Biochemist: The target is a DUF3795 domain-containing protein from Bacillota, or one domain of it: MKMPEKMEATMIAPCGVNCLACSAHVSNKKPCPGCRAPIEEITRKGCQNCANKQCAFEQGFQWCFQCSRFPCTRIKRLDQRYRQNYNVNLIQNGSDAKNDMDAFLQVQREFFACRSCGGIIDQHHQKCSECG

The starting nanobody, numbered sequentially along its chain, is: QVQLQESGGGLVQSGGSLRLSCAASRNASDVIMYGWYRQAPGNQRELVASIVDGGYTYYVDSVKGRFTISRDIAENTVYLQMNSLNPEDTAVYYCKGGGWSSGRDLDYWGKGTQVTVSS

Where does it sit?

Structural biologist: Across target loops carrying R36, Q62 and W63 and helices carrying T10, F57 and Q66, mainly through its three CDR loops. Every structure and binding change here comes from computation, with nothing measured.

Biochemist: Binder G54, in CDR2, grazes target R36, A37 and P38. What does G54->L do?

Structural biologist: Computed binding is essentially unchanged, so the starting design remains the incumbent. Leucine rests against target T10 and R36 without apparent benefit.

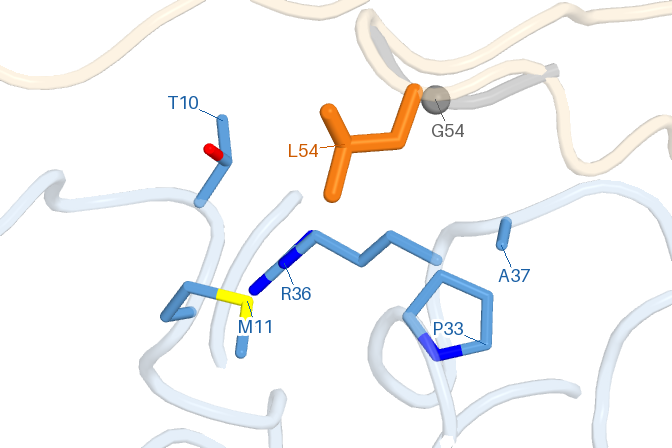
G54->L near target T10, R36 and A37, with the old side chain gray, the new one orange and target residues blue. In every panel, a dashed line is a polar contact in that particular model; the text follows the consensus of the predictions, so the two can differ.

Biochemist: And G54->F, at that same lightly touching glycine?

Structural biologist: It is predicted to bind far worse, with no reliable placement on the target. A rigid ring may not fit where leucine can.

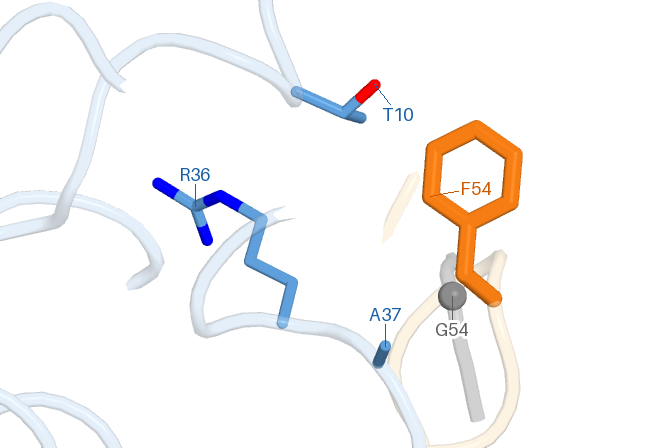
G54->F beside target T10, R36 and A37.

Biochemist: Binder D53, also in CDR2, lies against target T10. What about D53->W?

Structural biologist: Computed binding drops sharply. Tryptophan still meets T10, but binder Y56 loses its hydrogen bond to the target's Q48 backbone, suggesting that the bulk disturbs CDR2.

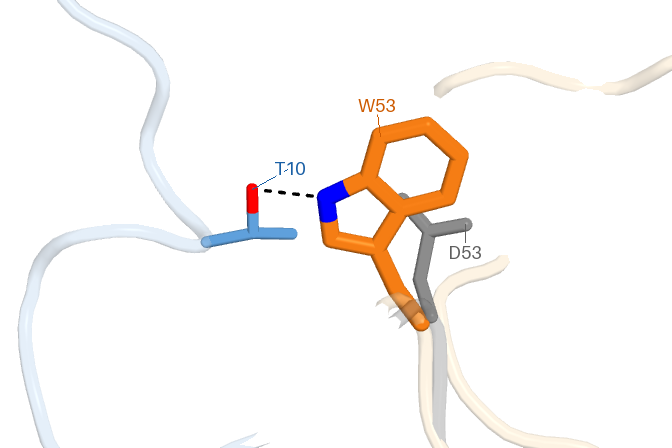
D53->W beside target T10.

Biochemist: In CDR3, binder G98 only brushes target Q62. How does G98->S fare?

Structural biologist: It is predicted to bind more tightly and becomes the incumbent. Serine hydrogen-bonds to Q62, probably helping by supplying a polar partner with little added bulk.

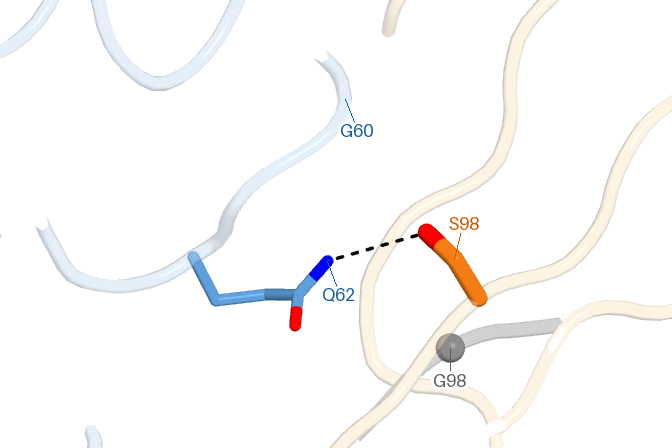
G98->S with target G60 and Q62.

Biochemist: Suppose G54->S comes with G99->R. Binder G54 skims target R36 through P38, and CDR3's G99 skims target Q62 and Q66.

Structural biologist: The pair is computed to be strongly unfavorable, and no dependable pose emerges. Either substitution could be responsible.

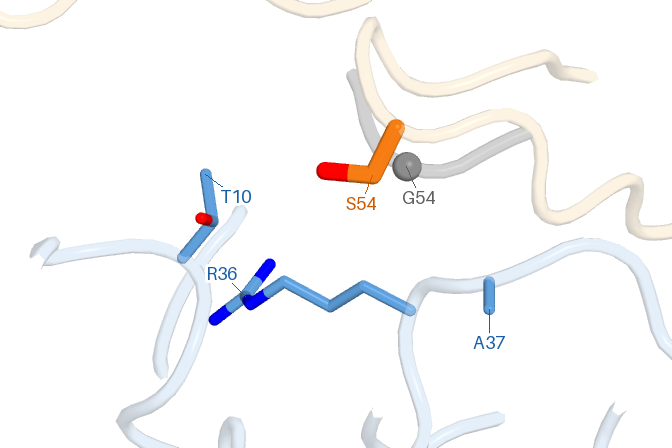
G54->S near target T10, R36 and A37.

Biochemist: What about G99->D alone, beside target Q62 and Q66?

Structural biologist: This variant is predicted to bind much more weakly, again without a trustworthy pose. Since opposite charges both appear in poor variants, binder position 99 may need glycine's small size or backbone freedom.

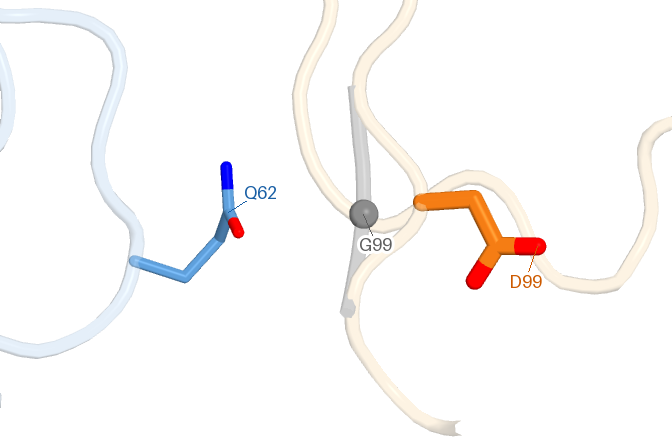
G99->D near target Q62, with the variant overlaid on the earlier design's pose.

Biochemist: Binder Y58, in CDR2, contacts target Q54 and E58. What does Y58->F change?

Structural biologist: Computed binding holds level, and the incumbent stays. Phenylalanine keeps those contacts and reaches target F57, so the hydroxyl seems dispensable.

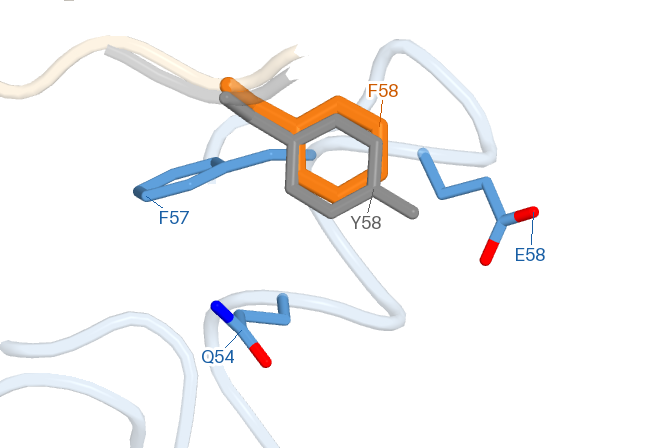
Y58->F with target Q54, F57 and E58.

Biochemist: Now take G54->L with W100->F. Binder G54 lightly touches target R36 through P38, while CDR3's W100 nestles against target W63, F65, Q66 and K98.

Structural biologist: This variant outperforms the incumbent in silico, and both substitutions are kept. Leucine meets target T10 and R36, phenylalanine retains tryptophan's partners, and binder Y56 gains contact with target Q48. G54->L was neutral alone, so perhaps the smaller ring suits that partly aromatic patch.

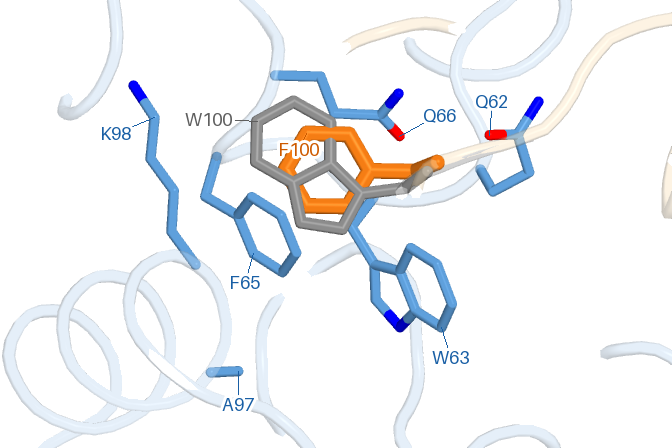
W100->F among target W63, F65, Q66 and K98.

Biochemist: And Y58->F in this background, where the tyrosine touches target Q54, F57 and E58?

Structural biologist: It is predicted to bind about equally and is not kept. The ring retains Q54 and E58 but leaves F57, and binder Y56 loses its packing against target Q48. Those contacts look marginal.

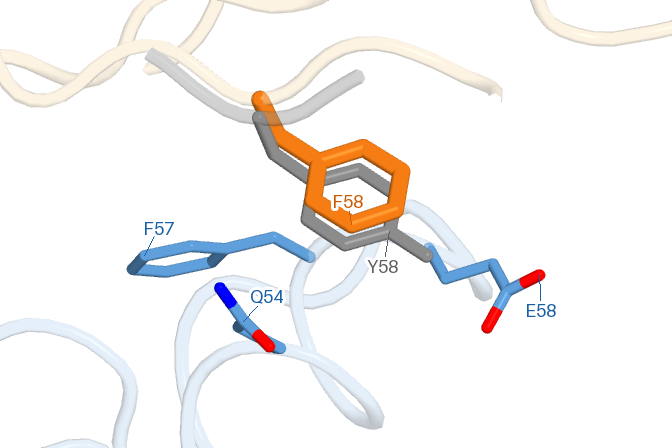
Y58->F beside target Q54, F57 and E58.

Biochemist: Binder S50, in CDR2, hardly reaches target F57, and CDR3's G103 hardly reaches target K98. What about S50->N with G103->A?

Structural biologist: The pair is computed to be neutral, leaving the incumbent in place. Asparagine hydrogen-bonds to the F57 backbone, while alanine stays peripheral. Binder M33 trades target F57 for F61 and binder Y56 slips off target Q48, so gains and losses may cancel.

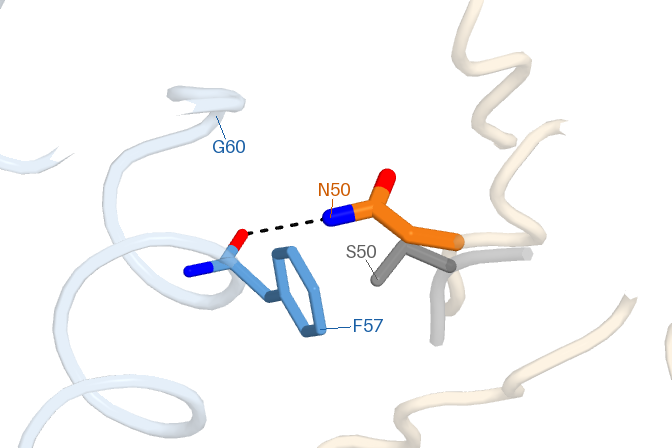
S50->N near target F57 and G60.

Biochemist: Binder S98 hydrogen-bonds to target Q62. What happens on reverting it, S98->G?

Structural biologist: Computed binding goes down. Glycine leaves only a glancing contact, which supports the hydrogen bond as the reason serine helps.

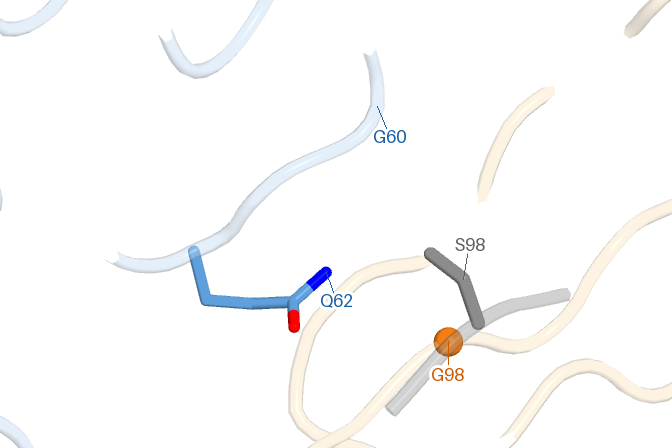
S98->G beside target G60 and Q62.

Biochemist: Consider Y56->T in CDR2. The tyrosine lies among target R36, A37, I39, I42, Q48, K53 and F57. It hydrogen-bonds to target Q54 and the Q48 backbone, and its own backbone bonds to R36's.

Structural biologist: The variant badly underperforms in silico and has no convincing pose. Threonine is presumably too short to fill this pocket or reach its polar partners.

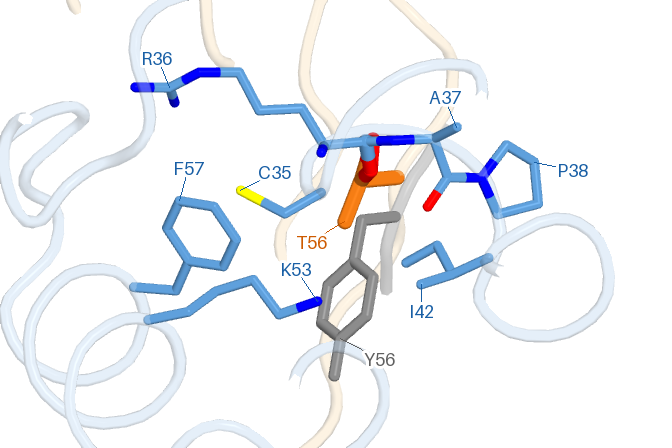
Y56->T among target R36, A37, I42, K53 and F57.

Biochemist: Binder D53 now barely reaches target T10. How about D53->Y?

Structural biologist: It is predicted to bind far more weakly. Tyrosine presses on T10, but binder L54 loses that contact and binder Y56 loses packing with target I39 and Q48. As with tryptophan, a large ring seems to displace its neighbors.

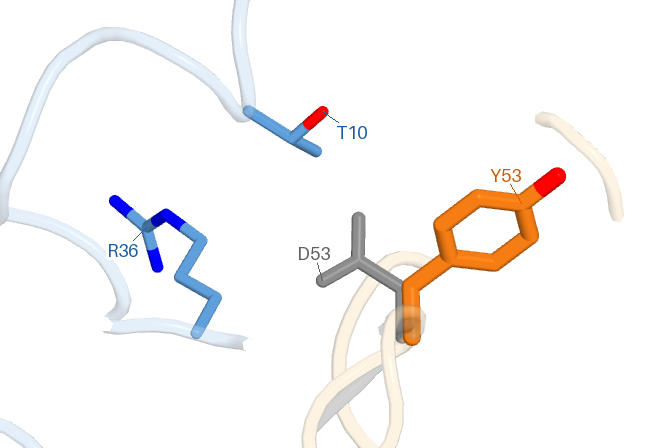
D53->Y with target T10 and R36.

Biochemist: Binder L54 leans on target T10 and R36. What does L54->G do?

Structural biologist: Computed binding barely moves, so leucine stays. Glycine just skims target R36 through P38, and binder Y56 loses its packing with target Q48. With leucine dispensable, the earlier paired gain points to W100->F.

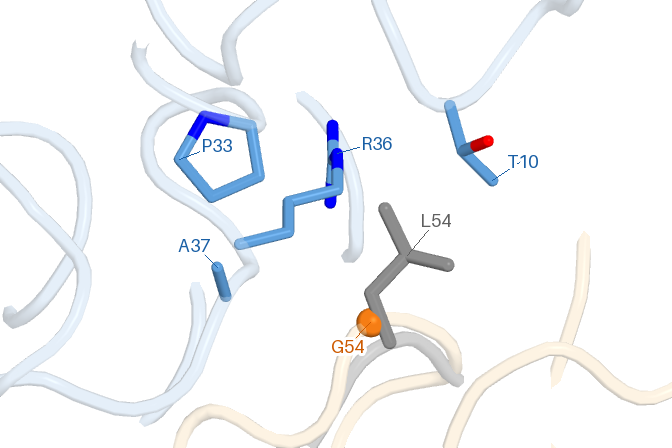
L54->G near target T10, R36 and A37.

Biochemist: Take I32->W with Y56->G. Binder I32, in CDR1, contacts target Q62 and W63, and Y56 fills the pocket between target R36 and F57.

Structural biologist: Together they are computed to be highly unfavorable. Tryptophan leaves W63 for target A9 and T10, glycine keeps only the backbone bond to R36, and binder S98 loses its bond to Q62. The emptied pocket is a likely cause, though tryptophan may contribute.

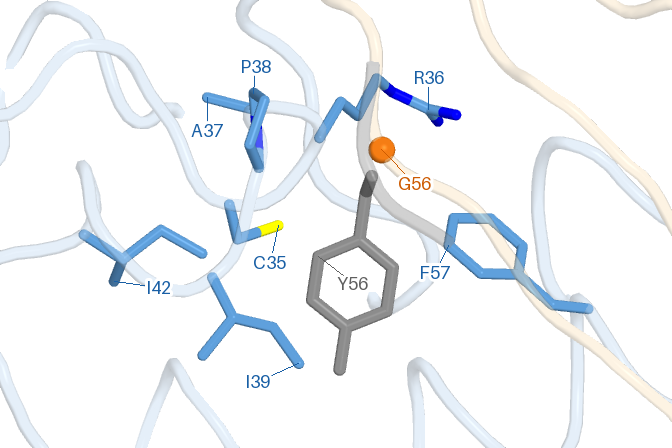
Y56->G among target R36, A37, I39, I42 and F57.

Biochemist: And I32->L alone, against target Q62 and W63?

Structural biologist: It is predicted to bind better and becomes the incumbent. Leucine has the same partners, while binder D53 gains a salt bridge to target R36. Shifting the side chain's branch point may let the loops settle differently, though the local contacts don't explain the gain.

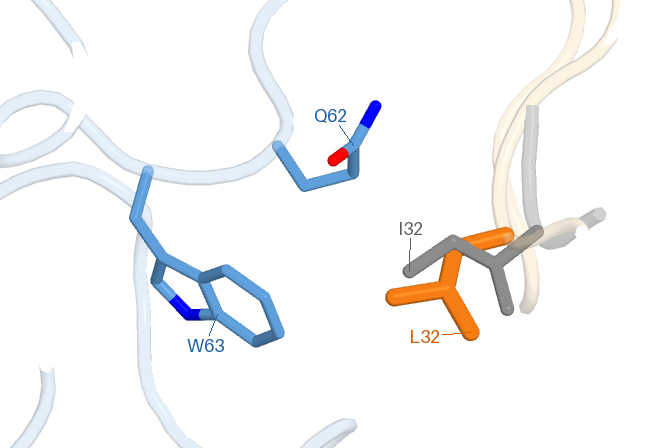
I32->L against target Q62 and W63.

Biochemist: What about S50->Y with Y56->F? Binder S50 grazes target F57, and Y56 occupies its pocket, hydrogen-bonded to target Q48 and Q54.

Structural biologist: Computed binding falls. The new tyrosine contacts target F57 and E58, but phenylalanine, lacking a hydroxyl, loses both side-chain hydrogen bonds and some packing. Binder D53's salt bridge also disappears. The missing hydroxyl is a plausible cause, but crowding at position 50 could matter too.

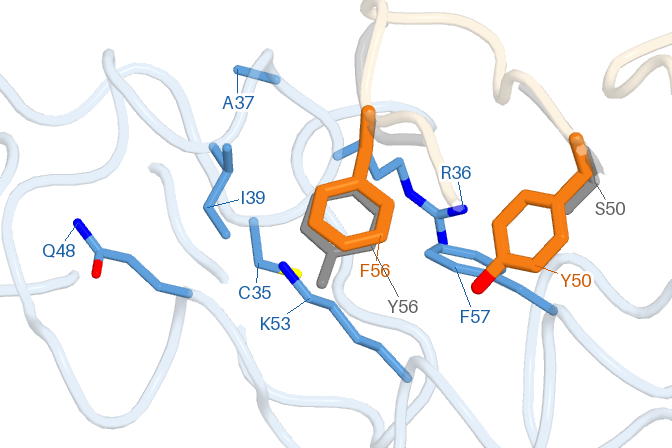
Y56->F and S50->Y with target R36, I39, Q48, K53 and F57.

Biochemist: Binder M33, in CDR1, lies on target F57, G60 and Q62, while D53 touches target T10 and pairs with R36. How do M33->L and D53->N fare together?

Structural biologist: The variant underperforms the incumbent in silico. Leucine keeps methionine's partners, but neutral asparagine makes no lasting target contact. Losing the salt bridge may explain it, although neither substitution is isolated.

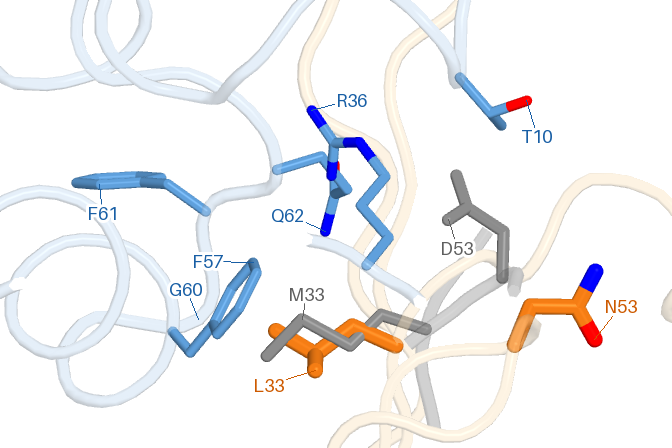
M33->L and D53->N with target T10, R36, F57, G60 and Q62.

Biochemist: Which design is best overall?

Structural biologist: The one carrying I32->L, G54->L, G98->S and W100->F, which has a confidently modelled interface and is predicted to bind far better than the start: QVQLQESGGGLVQSGGSLRLSCAASRNASDVLMYGWYRQAPGNQRELVASIVDLGYTYYVDSVKGRFTISRDIAENTVYLQMNSLNPEDTAVYYCKGSGFSSGRDLDYWGKGTQVTVSS

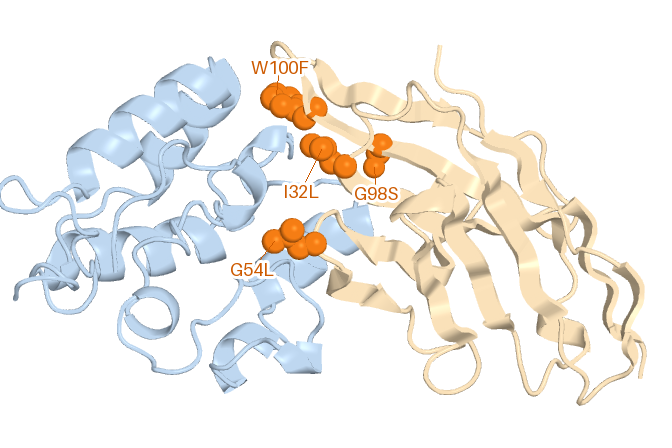
The final complex, with the target pale blue, the binder pale orange and side chains that differ from the start as orange spheres.

Biochemist: So what does this target want from a binder?

Structural biologist: The predictions favor tyrosine at binder position 56, filling the pocket between target R36 and F57 and hydrogen-bonding to Q48 and Q54. They favor aspartate at 53, within reach of target R36, and serine at 98 as a partner for target Q62. Phenylalanine at 100 suits the patch around target W63 and F65, while leucine at 32 covers target Q62 and W63. Binder M33 on target F57 and D105 bonded to target Q66 also remain in the interface.

There is latitude at binder position 54, for glycine or leucine, and at 58, for tyrosine or phenylalanine. The predictions argue against aromatic rings at 53 or 54, small residues at 56, and replacing glycine 99 with a charged side chain.